Client: The target is a regulator of ribonuclease activity B domain-containing protein from Pseudomonadota: MIKNFPNDDDGDVLKGLQEKGVDLNQPRKIEYYCYAENESVAFKIAAKIEDLGYQCDVFHDENASSIDKVYSVYCAQIMVPAYDDIIRTQSELNSALSNFNTKCDGWGTLVE

The starting minibinder is: MWIRGMKIPSPDEDVEDIISRIRPEDVLYIFVSGFSEEEIEELRKRLKEGLPESEIYIIERRN

Predicted starting complex, target first:
Amino acid sequence: MIKNFPNDDDGDVLKGLQEKGVDLNQPRKIEYYCYAENESVAFKIAAKIEDLGYQCDVFHDENASSIDKVYSVYCAQIMVPAYDDIIRTQSELNSALSNFNTKCDGWGTLVE
Amino acid sequence: MWIRGMKIPSPDEDVEDIISRIRPEDVLYIFVSGFSEEEIEELRKRLKEGLPESEIYIIERRN
Repeated sequence: MIKNFPNDDDGDVLKGLQEKGVDLNQPRKIEYYCYAENESVAFKIAAKIEDLGYQCDVFHDENASSIDKVYSVYCAQIMVPAYDDIIRTQSELNSALSNFNTKCDGWGTLVE
Repeated sequence: MWIRGMKIPSPDEDVEDIISRIRPEDVLYIFVSGFSEEEIEELRKRLKEGLPESEIYIIERRN
């Protein structure tokens, strides 16, 4: 089924997924992204979000030339990627992240 | 192939920090607002240099 999406950032990603042949009516692993300034905060974030039922990983490219040590926290769940549910999930994550001076800055999924 | 959306909130962001937060991705949708045409082209150049394996779409959003 072809779906219409709002003309915003999240709708554009969904439209792009649909154009690449993703069946948006099926559950799939969706990753949500935020960052932390250091490893300790990143793991605290991951633990908090795992308590909500997500699977989290911490990532930093060891070969990056940046002088700052920015760590990404990847938080994933299996869900049907419906627009309203993606918006609600980001709001839930941002509420949990409010104590860590960070917020969700995007999301994505694996396509063959 | 990963498809990922990401917002860059200001042309003043340190692009090297942004690149360090990204796994190599096949497709990146980069959302910007308030960037000049020159700032968008500089961003594209910097992202291509740091993420040569990625397909990058820069989208200017007005709201």

Consultant: All structures and binding changes here are computational predictions, not measurements.

Client: Is binding diminished by M1H with I22S?

Consultant: No, predicted binding is enhanced, making this the working design. In the binder's first strand, His1 keeps methionine's backbone hydrogen bond to target Val111 and also packs against it. Loop position 22 makes no steady contact either way. Binder Arg4 takes over Arg23's salt bridge to target Glu31 and hydrogen-bonds to target Tyr33, which binder Met6 now touches. A snugger strand may explain the gain.

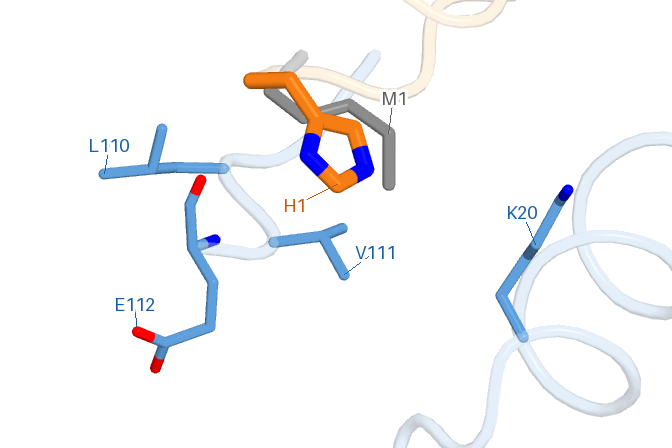
M1H near target Leu110, Val111 and Glu112, with the old side chain gray, the new one orange and target residues blue. In every panel, a dashed line is a polar contact in that particular model; the text goes by what most predictions agree on, which may be fewer bonds.

Client: Does the K7E, P9Q variant bind more tightly than the working design?

Consultant: No, far less tightly in the prediction, with no reliable bound arrangement. Binder Lys7 forms a salt bridge with target Asp9 and a backbone hydrogen bond with target Asp105. Glutamate would probably be repelled there, though replacing the non-contacting loop proline could also matter.

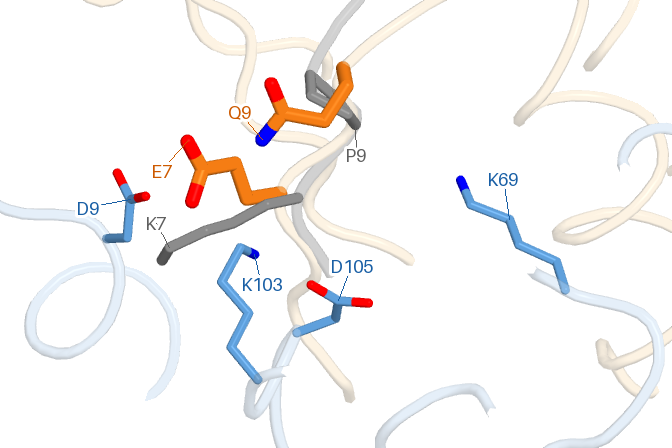
K7E and P9Q near target Asp9 and Asp105.

Client: Would dropping the I3L, K7R, F31M, E55R design mean missing a better binder?

Consultant: No, drop it; predicted binding declines sharply, and its placement is uncertain. Binder Ile3 packs against target Leu17, Lys20 and Val111, and Phe31, in the second strand, against target Asp9, Asp12 and Val13. Both replacements stay hydrophobic but change shape. Position 7 stays positive, while Arg55 turns a salt-bridge partner of target Lys20 into a like charge. The blame cannot be divided.

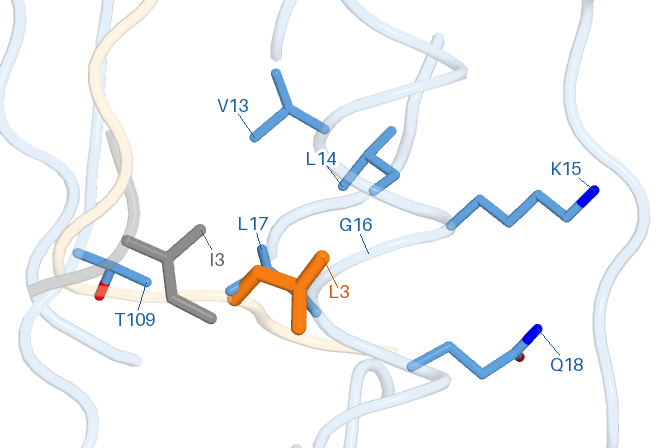
I3L, laid onto the earlier design's pose, near target Val13, Leu17 and Thr109.

Client: Is the interaction likely to be reinforced by I3S and R4Q?

Consultant: No, it is likely to be badly undermined, and no convincing complex emerges. Serine is too small and polar to replace binder Ile3's hydrophobic packing, and glutamine lacks Arg4's charge for target Glu31. Either loss could loosen the first strand.

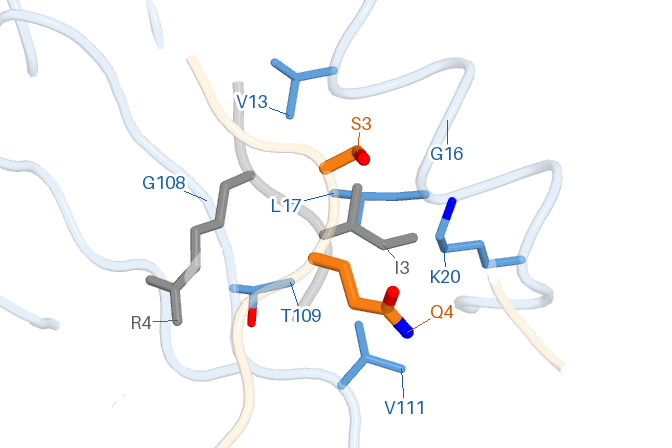
I3S and R4Q near target Leu17, Lys20 and Val111.

Client: Does the design with D17N, V27F, E55I and Y57L bind more tightly or more loosely?

Consultant: More loosely, as modelled. In the first helix, Asn17 removes a negative charge near target Asp61 and touches target Val70 as well as Tyr35. Phe27 meets target Lys20 as valine does, and position 57 stays out of contact. However, Ile55 gives up the salt bridge to Lys20, and binder Arg61 loses its grip on target Asp8, which together may outweigh any benefit.

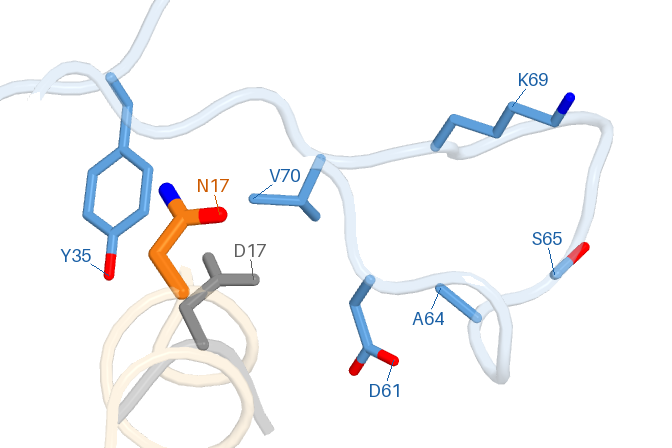
D17N near target Tyr35, Asp61 and Val70.

Client: Is the D14S, S20L variant worse at binding?

Consultant: No, it is predicted to be about equivalent, so the working design stands. Binder Asp14 only grazes target Ser65, leaving little to lose. Leu20 trades serine's hydrogen bond to target Asp61 for packing, suggesting that bond is dispensable.

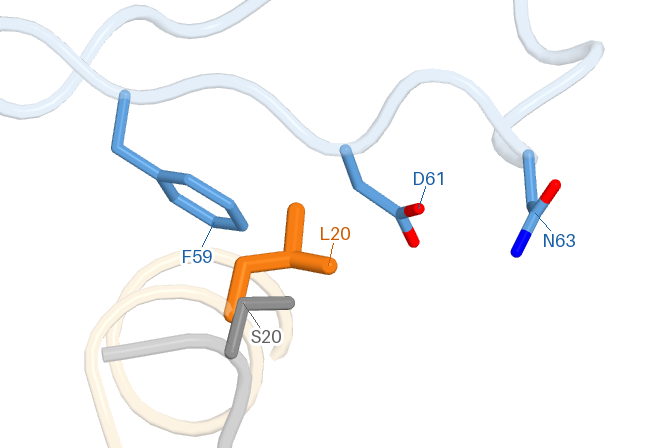
S20L near target Phe59, Asp61 and Asn63.

Client: Do I18V, S20N and S36T diminish binding?

Consultant: No, computed binding is enhanced, and all three carry forward. Val18 loses a faint touch on target Tyr35, Asn20 rests against target Asp61 instead of hydrogen-bonding, and Thr36 stays clear. Any benefit may be indirect: binder Asp17 gains packing with target Ser65 and a salt bridge to Lys69.

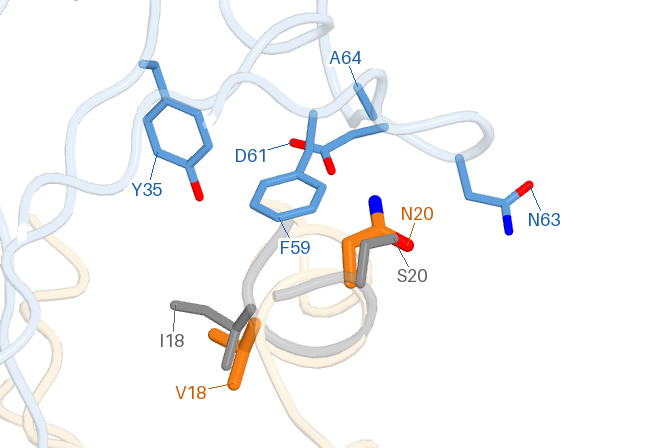
S20N and I18V near target Tyr35, Phe59 and Asp61.

Client: Does combining R4Q, D17E, Y29A and F31Y give tighter binding?

Consultant: No, the prediction is much weaker, with no dependable docking. Gln4 again removes the charge facing target Glu31, and Glu17 lengthens a side chain fitted to target Ser65 and Lys69. Ala29 removes the ring lying on target Gly16, while Tyr31 adds a hydroxyl near target Asp9 and Asp12. Any could contribute.

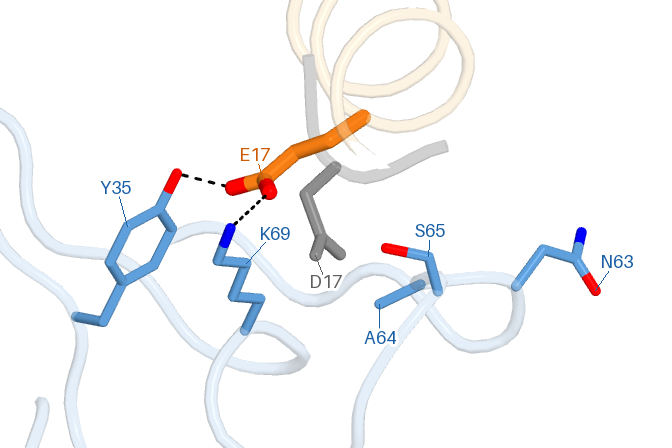
D17E near target Tyr35, Ser65 and Lys69.

Client: Would I miss a better binder by skipping V18I, N20S and N63Q?

Consultant: No, expected binding is about the same, so the working design stays. Ile18 brushes target Tyr35 again, Ser20 sits against target Asp61 like asparagine, and terminal Gln63 makes no lasting contact. Binder Asp17 loses its hydrogen bonds to target Ser65, while Arg21 gains contacts with target Tyr74. Since two substitutions are reversals, positions 18 and 20 look tolerant.

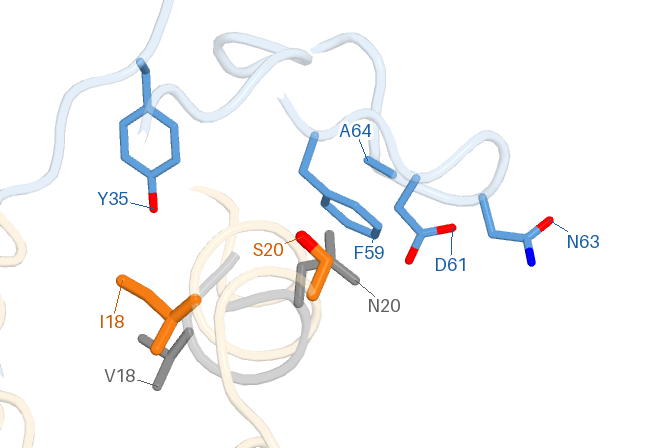
N20S and V18I near target Tyr35, Phe59 and Asp61.

Client: Are K7M, E13V, R21S and I59V likely to reinforce the interaction?

Consultant: No, they are predicted to undermine it severely. Met7 keeps the backbone bond but loses the salt bridge to target Asp9, and Val13 loses one to target Lys69. Helical Arg21 lies against target Tyr33 and Tyr35 and pairs with Asp105, whereas serine merely grazes target Tyr74. The shorter Val59 hardly reaches target Asp12. The lost charge pairs and packing probably add up.

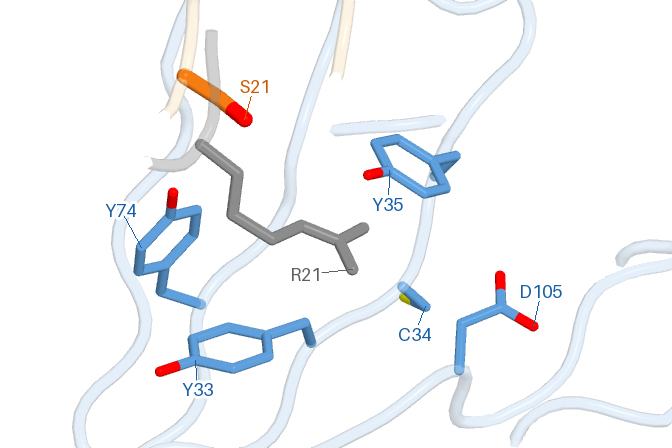
R21S near target Tyr33, Tyr35, Tyr74 and Asp105.

Client: Is binding tighter or looser with K7N, V27L and R61L?

Consultant: Far looser, by prediction, with no trustworthy placement. In the third strand, binder Arg61 bridges target Asp9 and Asp12 and hydrogen-bonds to Asp8's backbone; leucine can do neither. Asn7 removes another positive charge from this acidic patch, a likelier problem than the modest enlargement of position 27 beside target Lys20.

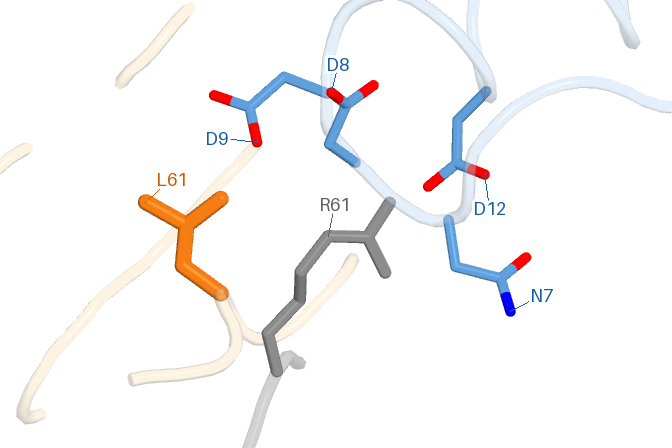
R61L near target Asn7, Asp8, Asp9 and Asp12.

Client: Is the R23E, K45R, K48E, E60N variant a worse binder?

Consultant: No, it is predicted to be better and becomes the working design. None of these positions steadily touches the target, before or after. Binder Met6 regains target Tyr33 and Arg21 hydrogen-bonds through a backbone group to target Tyr74, while some contacts with target Ser65 and Lys69 disappear. These shifts do not clearly explain the gain.

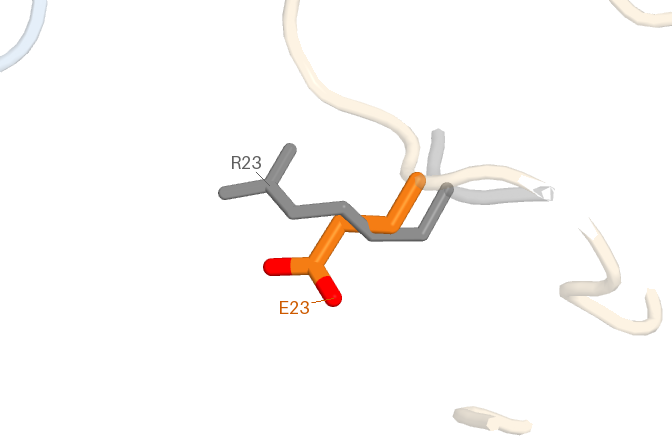
R23E, with no target residue close enough to draw.

Client: Is binding diminished with E16L, E41A, S54G and R62P?

Consultant: No, modelled binding improves, and this is now the working design. These two helix and two loop positions have no steady target contact in either form, so contacts offer no explanation.

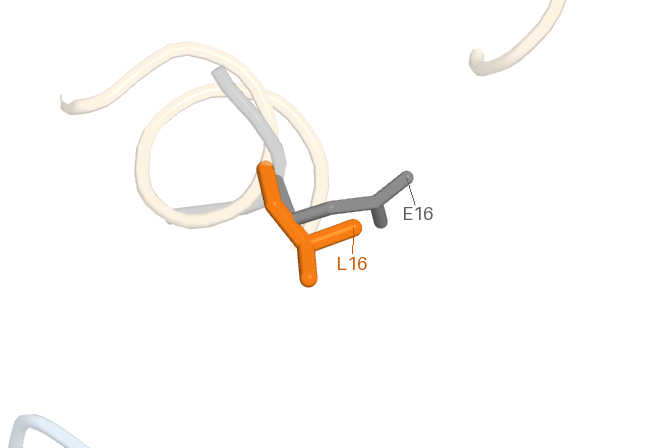
E16L, with no target residue near enough to show.

Client: Do H1N, I3N, D17F and R21M make it bind more tightly?

Consultant: No, far less tightly as computed, and the binding position is unresolved. Asn1 replaces a ring packed against target Val111 and Glu112, and Asn3 brings polarity into a hydrophobic site. Phe17 adds bulk by target Tyr35 and Val70, while Met21 cannot pair with target Asp105. Several anchors probably suffer together.

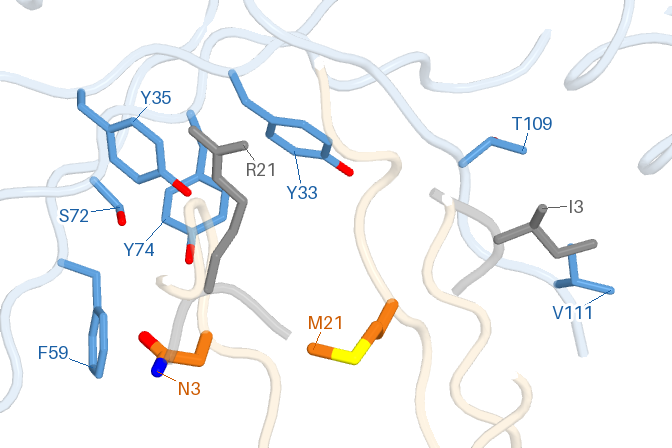
R21M and I3N, laid onto the earlier design's pose, near target Tyr33, Tyr35, Tyr74 and Val111.

Client: Would leaving out R21S with Y29A cost me a better binder?

Consultant: No, leave it out; predicted binding falls steeply, without a credible complex. Serine cannot span target Tyr33, Tyr35, Tyr74 and Asp105 as binder Arg21 does, and alanine likely leaves a gap over target Gly16. Neither substitution appears alone, so their shares are unknown.

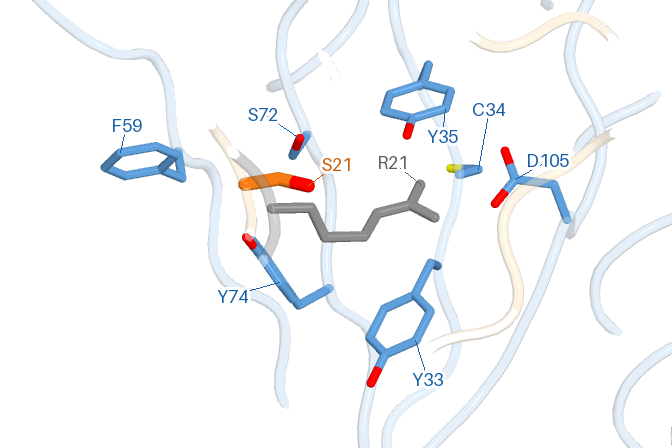
R21S, laid onto the earlier design's pose, near target Tyr33, Tyr35, Tyr74 and Asp105.

Client: Is the interaction likely to be reinforced by K7R, R21K, F31Y and E55Q?

Consultant: No, it is predicted to be greatly undermined. Arg7 adds bonds to target Asp10 and Gln90, and Tyr31 one to target Asp9's backbone. But Lys21, though still positive, loses target Tyr35, the Asp105 salt bridge and the Tyr74 hydrogen bond, and Gln55 gives up the salt bridge to target Lys20. Arginine's flat, far-reaching tip may matter at 21 beyond its charge.

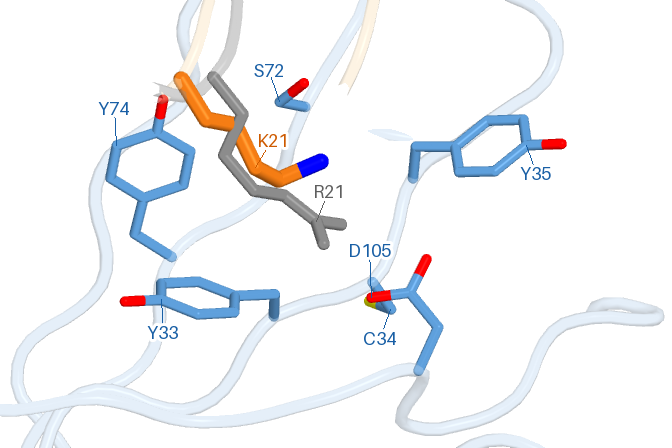
R21K near target Tyr33, Tyr35, Tyr74 and Asp105.

Client: Which design is best overall?

Consultant: The working design reached with E16L, E41A, S54G and R62P, which has a confidently modelled interface and far better predicted binding than the start: HWIRGMKIPSPDEDVLDVINRSEPEDVLYIFVSGFTEEEIAELRRRLEEGLPEGEIYIINRPN

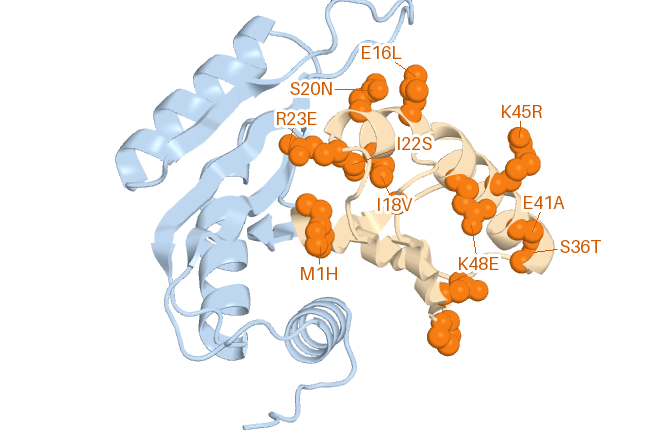
The final complex, with the target pale blue, the binder pale orange and side chains differing from the start as orange spheres.

Client: What does this target want from a binder?

Consultant: The predictions favor a first strand whose backbone pairs with target Val111, Thr109, Trp107 and Asp105, carrying His1 and Trp2 for packing, hydrophobic Ile3 against target Leu17 and Val111, and Arg4 for target Glu31 and Tyr33. They favor positive Lys7 and Arg61 at the acidic patch around target Asp9, and Arg21 between the target's tyrosines and Asp105. Binder Tyr29 and Phe31 lay aromatic rings on the target helix, and negative Glu55 meets target Lys20.

Avoid removing or reversing those charges, shrinking Arg21 or Tyr29, or making position 3 polar, although these lessons all come from combined substitutions. Binder positions 14, 18 and 20 look tolerant, and the predicted gains come from keeping the anchors while varying the periphery.